Designing a nanobody against Pcc1

The target is the transcription factor Pcc1 from Agaricomycetes fungi, or possibly one domain of it.

Target sequence: MDSDWHTINIEIPFASNKHALIVKQVIEVDAELQPHAVKRELSVRDDKLIATFRTLTVRLARLTLNGFLENVDLVVRTIEVFGEGAEQKAS

The binder is a nanobody, numbered sequentially along its chain.

Starting sequence: QVQLQESGGGLVQPGGSLRLSCAASGDISSFSRSGWYRQSPGKQRELVATIVKRVGPVHVYSVKGRFTISRENAKNAWYLQMNSLKPEDTGVYYCHAVDSSGRESWGQGTQVTVSS

Co-folded model of the target and the binder:
């Protein structure tokens, strides 16, 4: 890993392990559009999705993170709409 | 366009606490993200924490357990409670928002300095 790369490491909690796995699985369907400049690693631990992004520039880090969090939000909404996997956090 | 204004920055000793506030000029209830970035000396702006509308608070590992982000839709504001501050937390803190259309807004920044 190059010292010039920018690293973002975040942990996203979900209502259940099942939700975390669904979110990971859906997001992994999309291939990285710029694999030479953006590296993405996703894993699930317990009820959490662990995401690490390494990017060549800070602008790419910000763009990649924005897109990822938007997708996470959309996937969770989709889970809620179909009802089957929607374990809502209490109120 | 929504305007964002930070407050609450300042000088604090290591181990101390600060609470930052971001006031928005309009309704924030539909925002997909409401968060905080910081820019440390000699570095570029990086995420600290954000509230994702359908998920809730997300914090980067370096601040997990020490910082807590919260949001008050009725006041069009969100906050960053910063505890156990370290010199490494020194920087300019910017509030950041993404509306329902995907448009980003940034505040002008507030200085946080942690030193003895």
């Amino acid at each position: 890993m190059d010292s010039d790369w920018h690293t973002i490491n975040i942990e996203i909690p979900f209502a259940s392990n099942k939700h975390a796995l669904i979110v990971k699985q859906v997001i992994e369907v999309d291939a990285e559009l710029q694999p030479h400049a953006v590296k993405r690693e996703l894993s699930v631990r317990d009820d959490k999705l662990i995401a690490t992004f390494r990017t060549l520039t800070v602008r790419l880090a910000r763009l990649t993170l924005n897109g990822f969090l938007e997708n996470v939000d959309l996937v969770v909404r989709t889970i809620e709409v179909f009802g089957e996997g929607a374990e809502q956090k209490a109120s | 366009q929504v305007q964002l204004q930070e407050s609450g920055g300042g000088l604090v000793q290591p181990g101390g606490s600060l609470r930052l506030s971001c006031a928005a000029s309009g309704d924030i209830s539909s925002f997909s993200r409401s968060g905080w970035y910081r820019q440390s000396p000699g570095k570029q702006r990086e995420l600290v924490a954000t509230i994702v509308k359908r998920v809730g608070p997300v914090h980067v590992y370096s601040v997990k357990g020490r910082f807590t982000i919260s949001r008050e839709n009725a006041k069009n504001a969100w906050y960053l409670q910063m505890n156990s501050l370290k010199p490494e937390d020194t920087g300019v803190y910017y509030c950041h928002a993404v509306d329902s259309s995907g448009r980003e807004s940034w505040g002008q920044g507030t200085q946080v300095t942690v030193s003895s």

The site combines a helical surface, including target R62, L65, L69, E70, V72, D73 and V76, with strand residues T7 to P13 and R45. All structures and binding effects here are computed, not measured. Each design is compared with the parent sequence, the best one so far.

The first design has S to Q at position 32 in CDR1 and E to V at position 104 in CDR3. Binder S32 grazes target E70 and D73, while E104 forms a salt bridge with target R62. Does the pair hurt binding? Yes, predicted binding suffers badly, with no reliable pose. Losing the salt bridge may contribute, but neither substitution is tested alone.

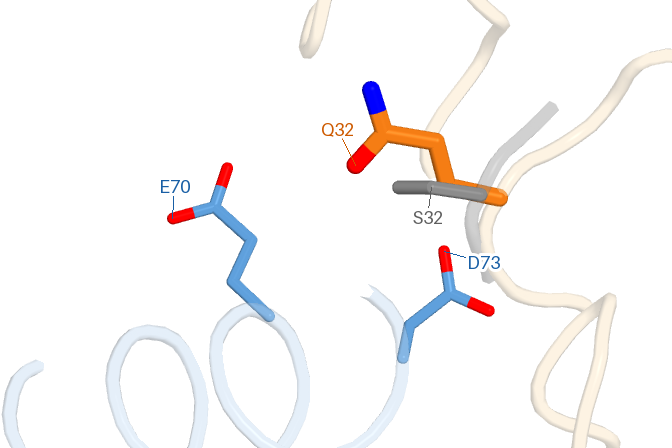
S to Q at position 32 near target E70 and D73, with the old side chain gray, the new one orange and target residues blue. In every panel, a dashed line is a polar contact in that particular model; the text goes by what most predictions agree on, which may be fewer bonds.

Binder V55 in CDR2 brushes target I12 to F14, V72, D73 and V76, while S100 in CDR3 has no steady partner. Is V to I at position 55 with S to R at position 100 an upgrade? No, it is a predicted downgrade. I55 packs against target I12, V72 and V76, and R100 finds no partner, so the contacts do not explain the loss.

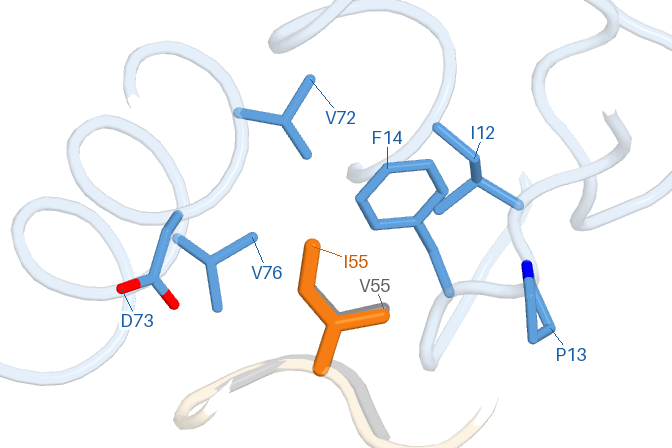
V to I at position 55, with target I12 to F14, V72, D73 and V76.

Binder V58 in CDR2 rests on target I10 and I12, and E104 pairs with target R62. Would V to T at position 58 with E to D at position 104 be a gain or a loss? A large predicted loss, leaving no trustworthy pose. Threonine brings a hydroxyl to a greasy patch and aspartate shortens the acid's reach; either could be responsible.

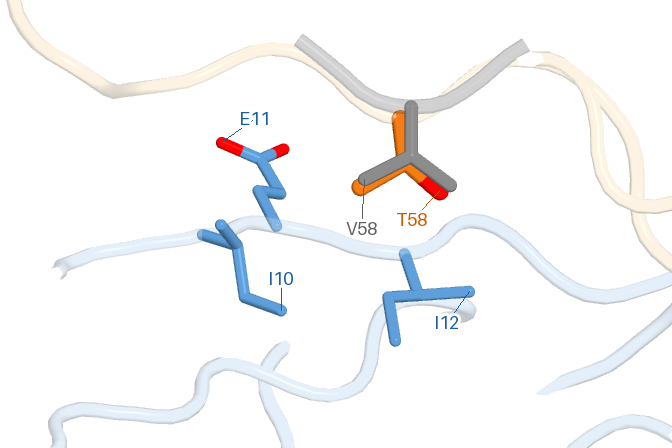
V to T at position 58, with target I10, E11 and I12.

Binder S32 lies lightly against target E70 and D73, and P57 in CDR2 just reaches target P13. With S to V at position 32 and P to L at position 57, does the binder hold on any differently? Yes, its predicted hold is far weaker, and no pose is convincing. Such faint original contacts offer little explanation.

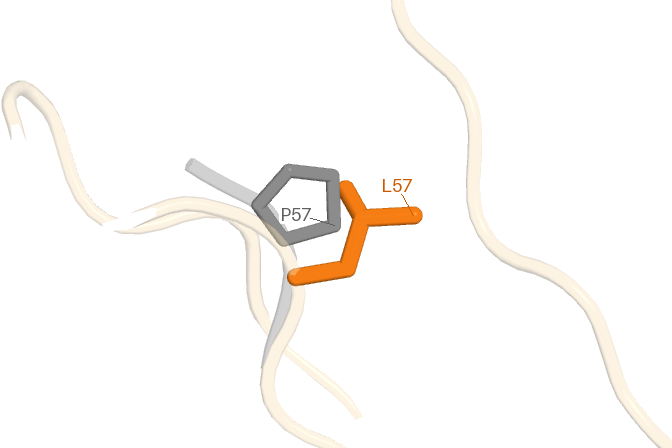
P to L at position 57, with no target residue close enough to draw.

Binder V98 in CDR3 has no lasting target contact. Is V to E at position 98 neutral? No, it is predicted to be very detrimental, with no dependable pose. The new charge may be unwelcome near the target's acidic residues, or may disturb the loop.

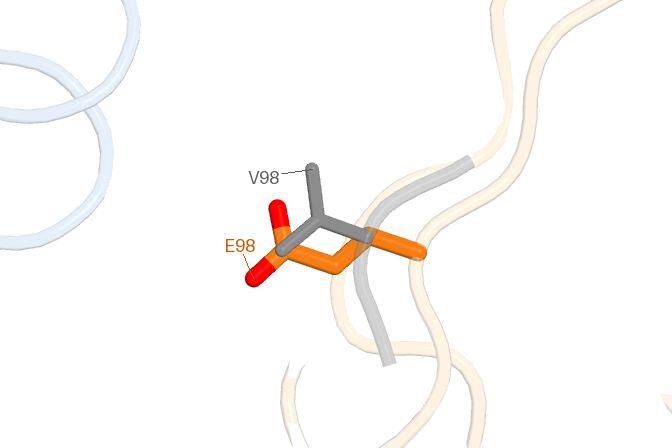
V to E at position 98, with no target residue within drawing range.

Binder P57 skims target P13, and S100 has no regular partner. Does P to G at position 57 with S to R at position 100 hurt binding? No, it is predicted to help, and this becomes the parent sequence. Neither new residue adds contacts, but binder V55 now packs on target P13, while binder R33 loses a hydrogen bond to the backbone of target N66. Glycine may let CDR2 settle differently, though its effect is not isolated.

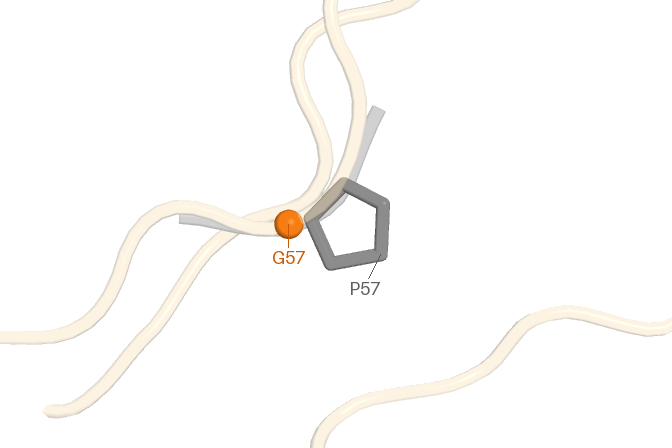
P to G at position 57, with no target residue near enough to show.

Binder V55 now leans on target P13, which G57 only grazes. Is V to L at position 55 with G to N at position 57 an upgrade? No, it is a steep predicted downgrade, without a credible pose. The loop may need glycine's flexibility, but the two effects cannot be separated here.

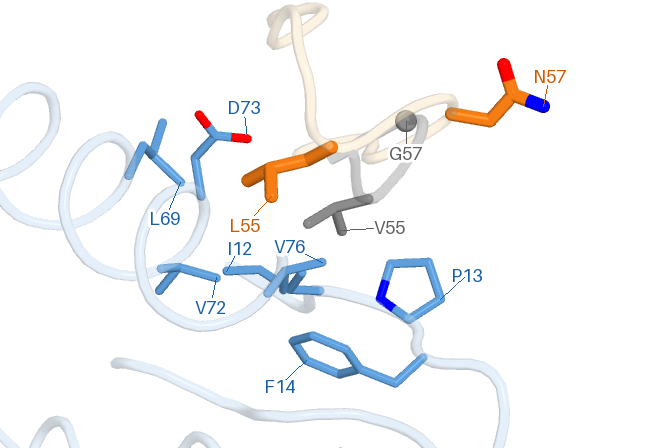
V to L at position 55 and G to N at position 57, with target residues including I12, P13, V72 and D73.

Binder R33 in CDR1 hydrogen-bonds to target N66, packs on N66 and L69, and forms a salt bridge with E70. Binder V58 sits on target I10 and I12. Would R to D at position 33 with V to F at position 58 be a gain or a loss? A heavy predicted loss, with no reliable pose. Aspartate could repel E70, and phenylalanine could crowd the strand.

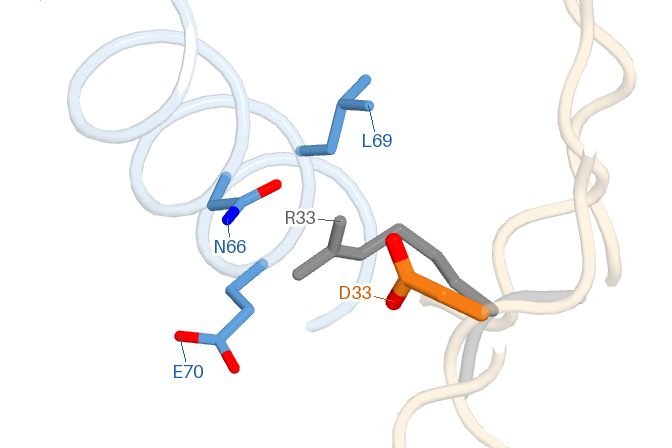
R to D at position 33, overlaid on the parent's pose beside target N66, L69 and E70.

Binder V98 still lacks a steady partner. If V to E at position 98 enters the present parent sequence, does the hold change? Yes, it is predicted to weaken. E98 lies near target E70, suggesting charge repulsion, and binder V55 loses its packing on target P13.

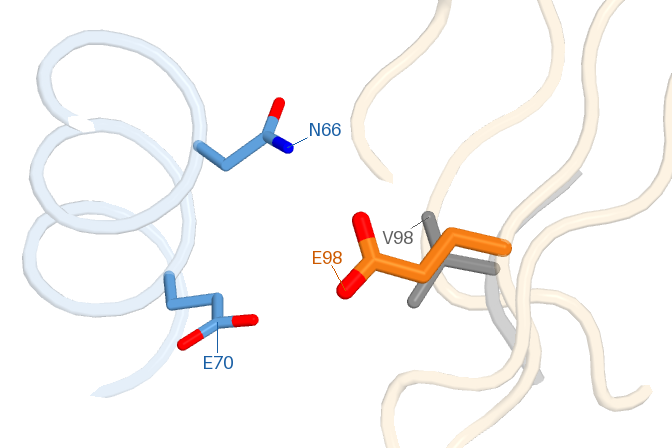
V to E at position 98, with target N66 and E70.

Binder R33 contacts target N66, L69 and E70. Is R to E at position 33, on its own, neutral? No, it is predicted to be severely detrimental, and no pose is trustworthy. In the parent's arrangement, the reversal would probably turn attraction to E70 into repulsion.

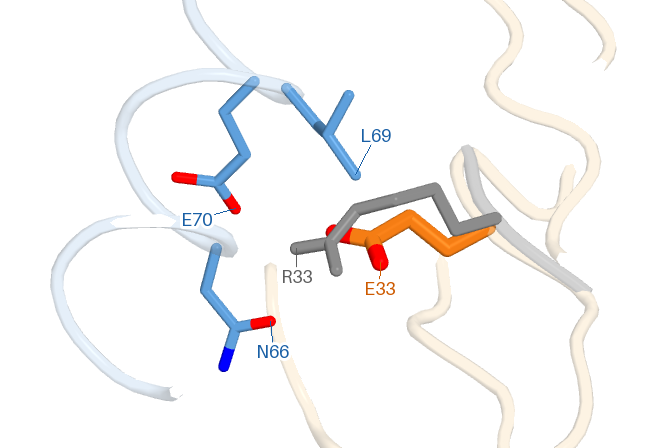
R to E at position 33, overlaid on the parent's pose beside target N66, L69 and E70.

Binder R33 has those same partners, and G57 brushes target P13. Does R to W at position 33 with G to S at position 57 hurt binding? Yes, predicted binding suffers greatly, with no convincing pose. Tryptophan cannot keep the salt bridge, and serine may restrict the loop.

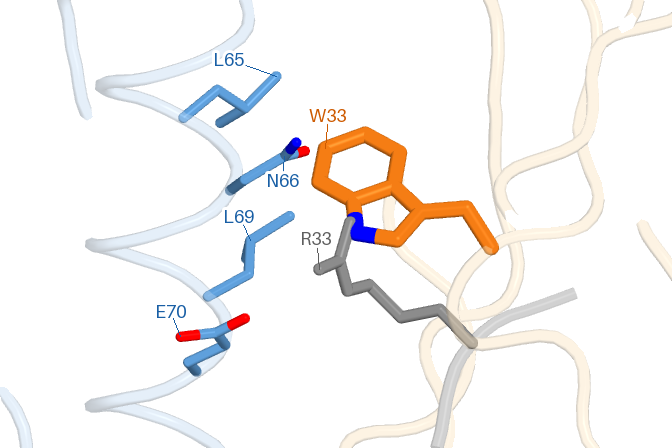
R to W at position 33, with target L65, N66, L69 and E70.

Binder R33 pairs with target E70, and V55 packs on target P13. Is R to E at position 33 with V to L at position 55 an upgrade? Yes, a predicted upgrade, and the new parent sequence. The pose shifts: E33 forms a salt bridge with target R62, and L55 packs on target I12, V72, D73 and V76. Binder Y37 gains a hydrogen bond to R62, and binder R54 and V58 reach target L69. Binder Q44, L47 and V52 lose packing on target V58, L65 and D73, respectively. Since E33 alone fares badly, leucine plausibly supports an arrangement in which the acid finds a positive partner.

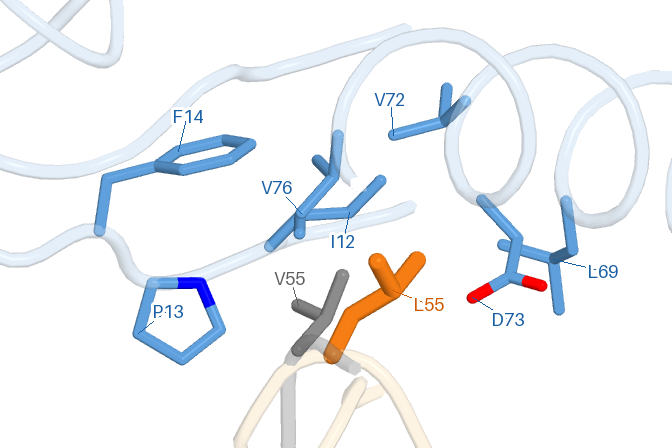
V to L at position 55, with target I12 to F14, L69, V72, D73 and V76.

Binder E33 pairs with target R62, while R54 in CDR2 packs on target L69 and forms salt bridges with E70 and D73. Would E to W at position 33 with R to M at position 54 be a gain or a loss? A large predicted loss, with no dependable pose. Both replacements are uncharged, so the missing salt bridges are a likely cause, though each one's share is unknown.

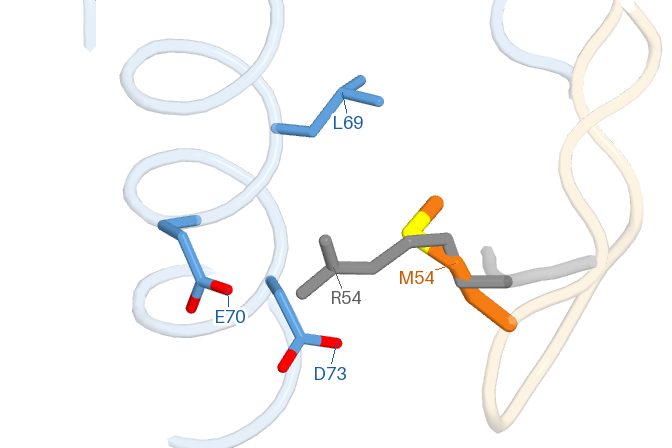
R to M at position 54, overlaid on the parent's pose beside target L69, E70 and D73.

Binder G57 makes only glancing contact with target E11 and P13. With G to A at position 57, does the binder hold on differently? Yes, its predicted hold drops sharply, leaving no credible pose. One methyl group is enough, suggesting that the loop needs a backbone shape or tight clearance that glycine allows.

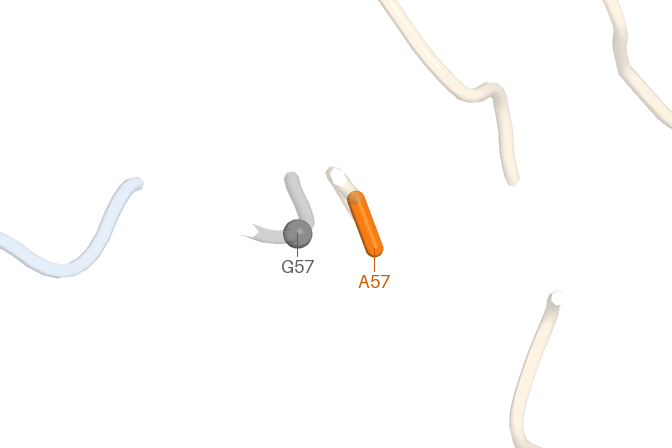
G to A at position 57, with no target residue close enough to appear.

Binder V52 in CDR2 packs on target L69. Is V to I at position 52 neutral? No, it is predicted to be beneficial and is carried forward. I52 keeps the L69 contact and may fill that space better. The contacts alone do not explain the gain, since binder Y37, R54 and L55 lose their links to target R62, D73 and V76, respectively.

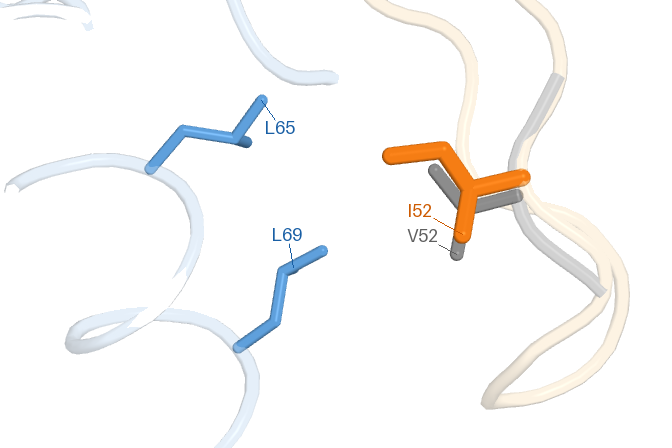
V to I at position 52, with target L65 and L69.

Binder L55 packs on target I12, V72 and D73. Does L to Y at position 55 hurt binding? Yes, predicted binding suffers. Y55 packs on target I12, F14, V72 and V76 and hydrogen-bonds to D73, and binder R54 regains its D73 salt bridge. However, binder V58 loses target L69, so the larger ring may displace the loop despite its extra contacts.

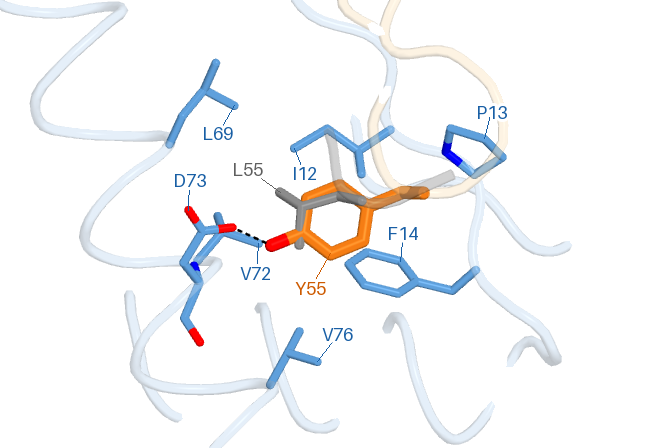
L to Y at position 55, with target I12 to F14, L69, V72, D73 and V76.

The best design overall carries E33, I52, L55, G57 and R100. It is predicted to bind far better than the start, with a confidently modelled interface.

Final sequence: QVQLQESGGGLVQPGGSLRLSCAASGDISSFSESGWYRQSPGKQRELVATIIKRLGGVHVYSVKGRFTISRENAKNAWYLQMNSLKPEDTGVYYCHAVDRSGRESWGQGTQVTVSS

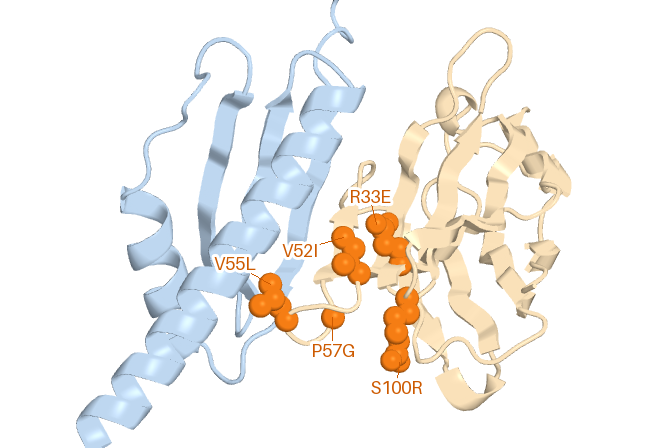
The final complex, with the target pale blue, the binder pale orange and side chains that differ from the start as orange spheres.

The predictions favor aliphatic side chains over the target's hydrophobic patch: binder I52 on L69, L55 on I12 and V72, V58 on I12 and L69, and V60 on I10 and L65. Binder H59 and Y61 add backbone hydrogen bonds to target E11 and N9. Opposite charges flank this core, with binder R54 meeting target E70 and binder E33 meeting target R62, although E33 is favored only alongside L55. Glycine is preferred at binder position 57, while R100 has no demonstrated role. The predictions argue against even alanine at position 57, tyrosine at 55, glutamate at 98, and removing the charges at 33 and 54 together.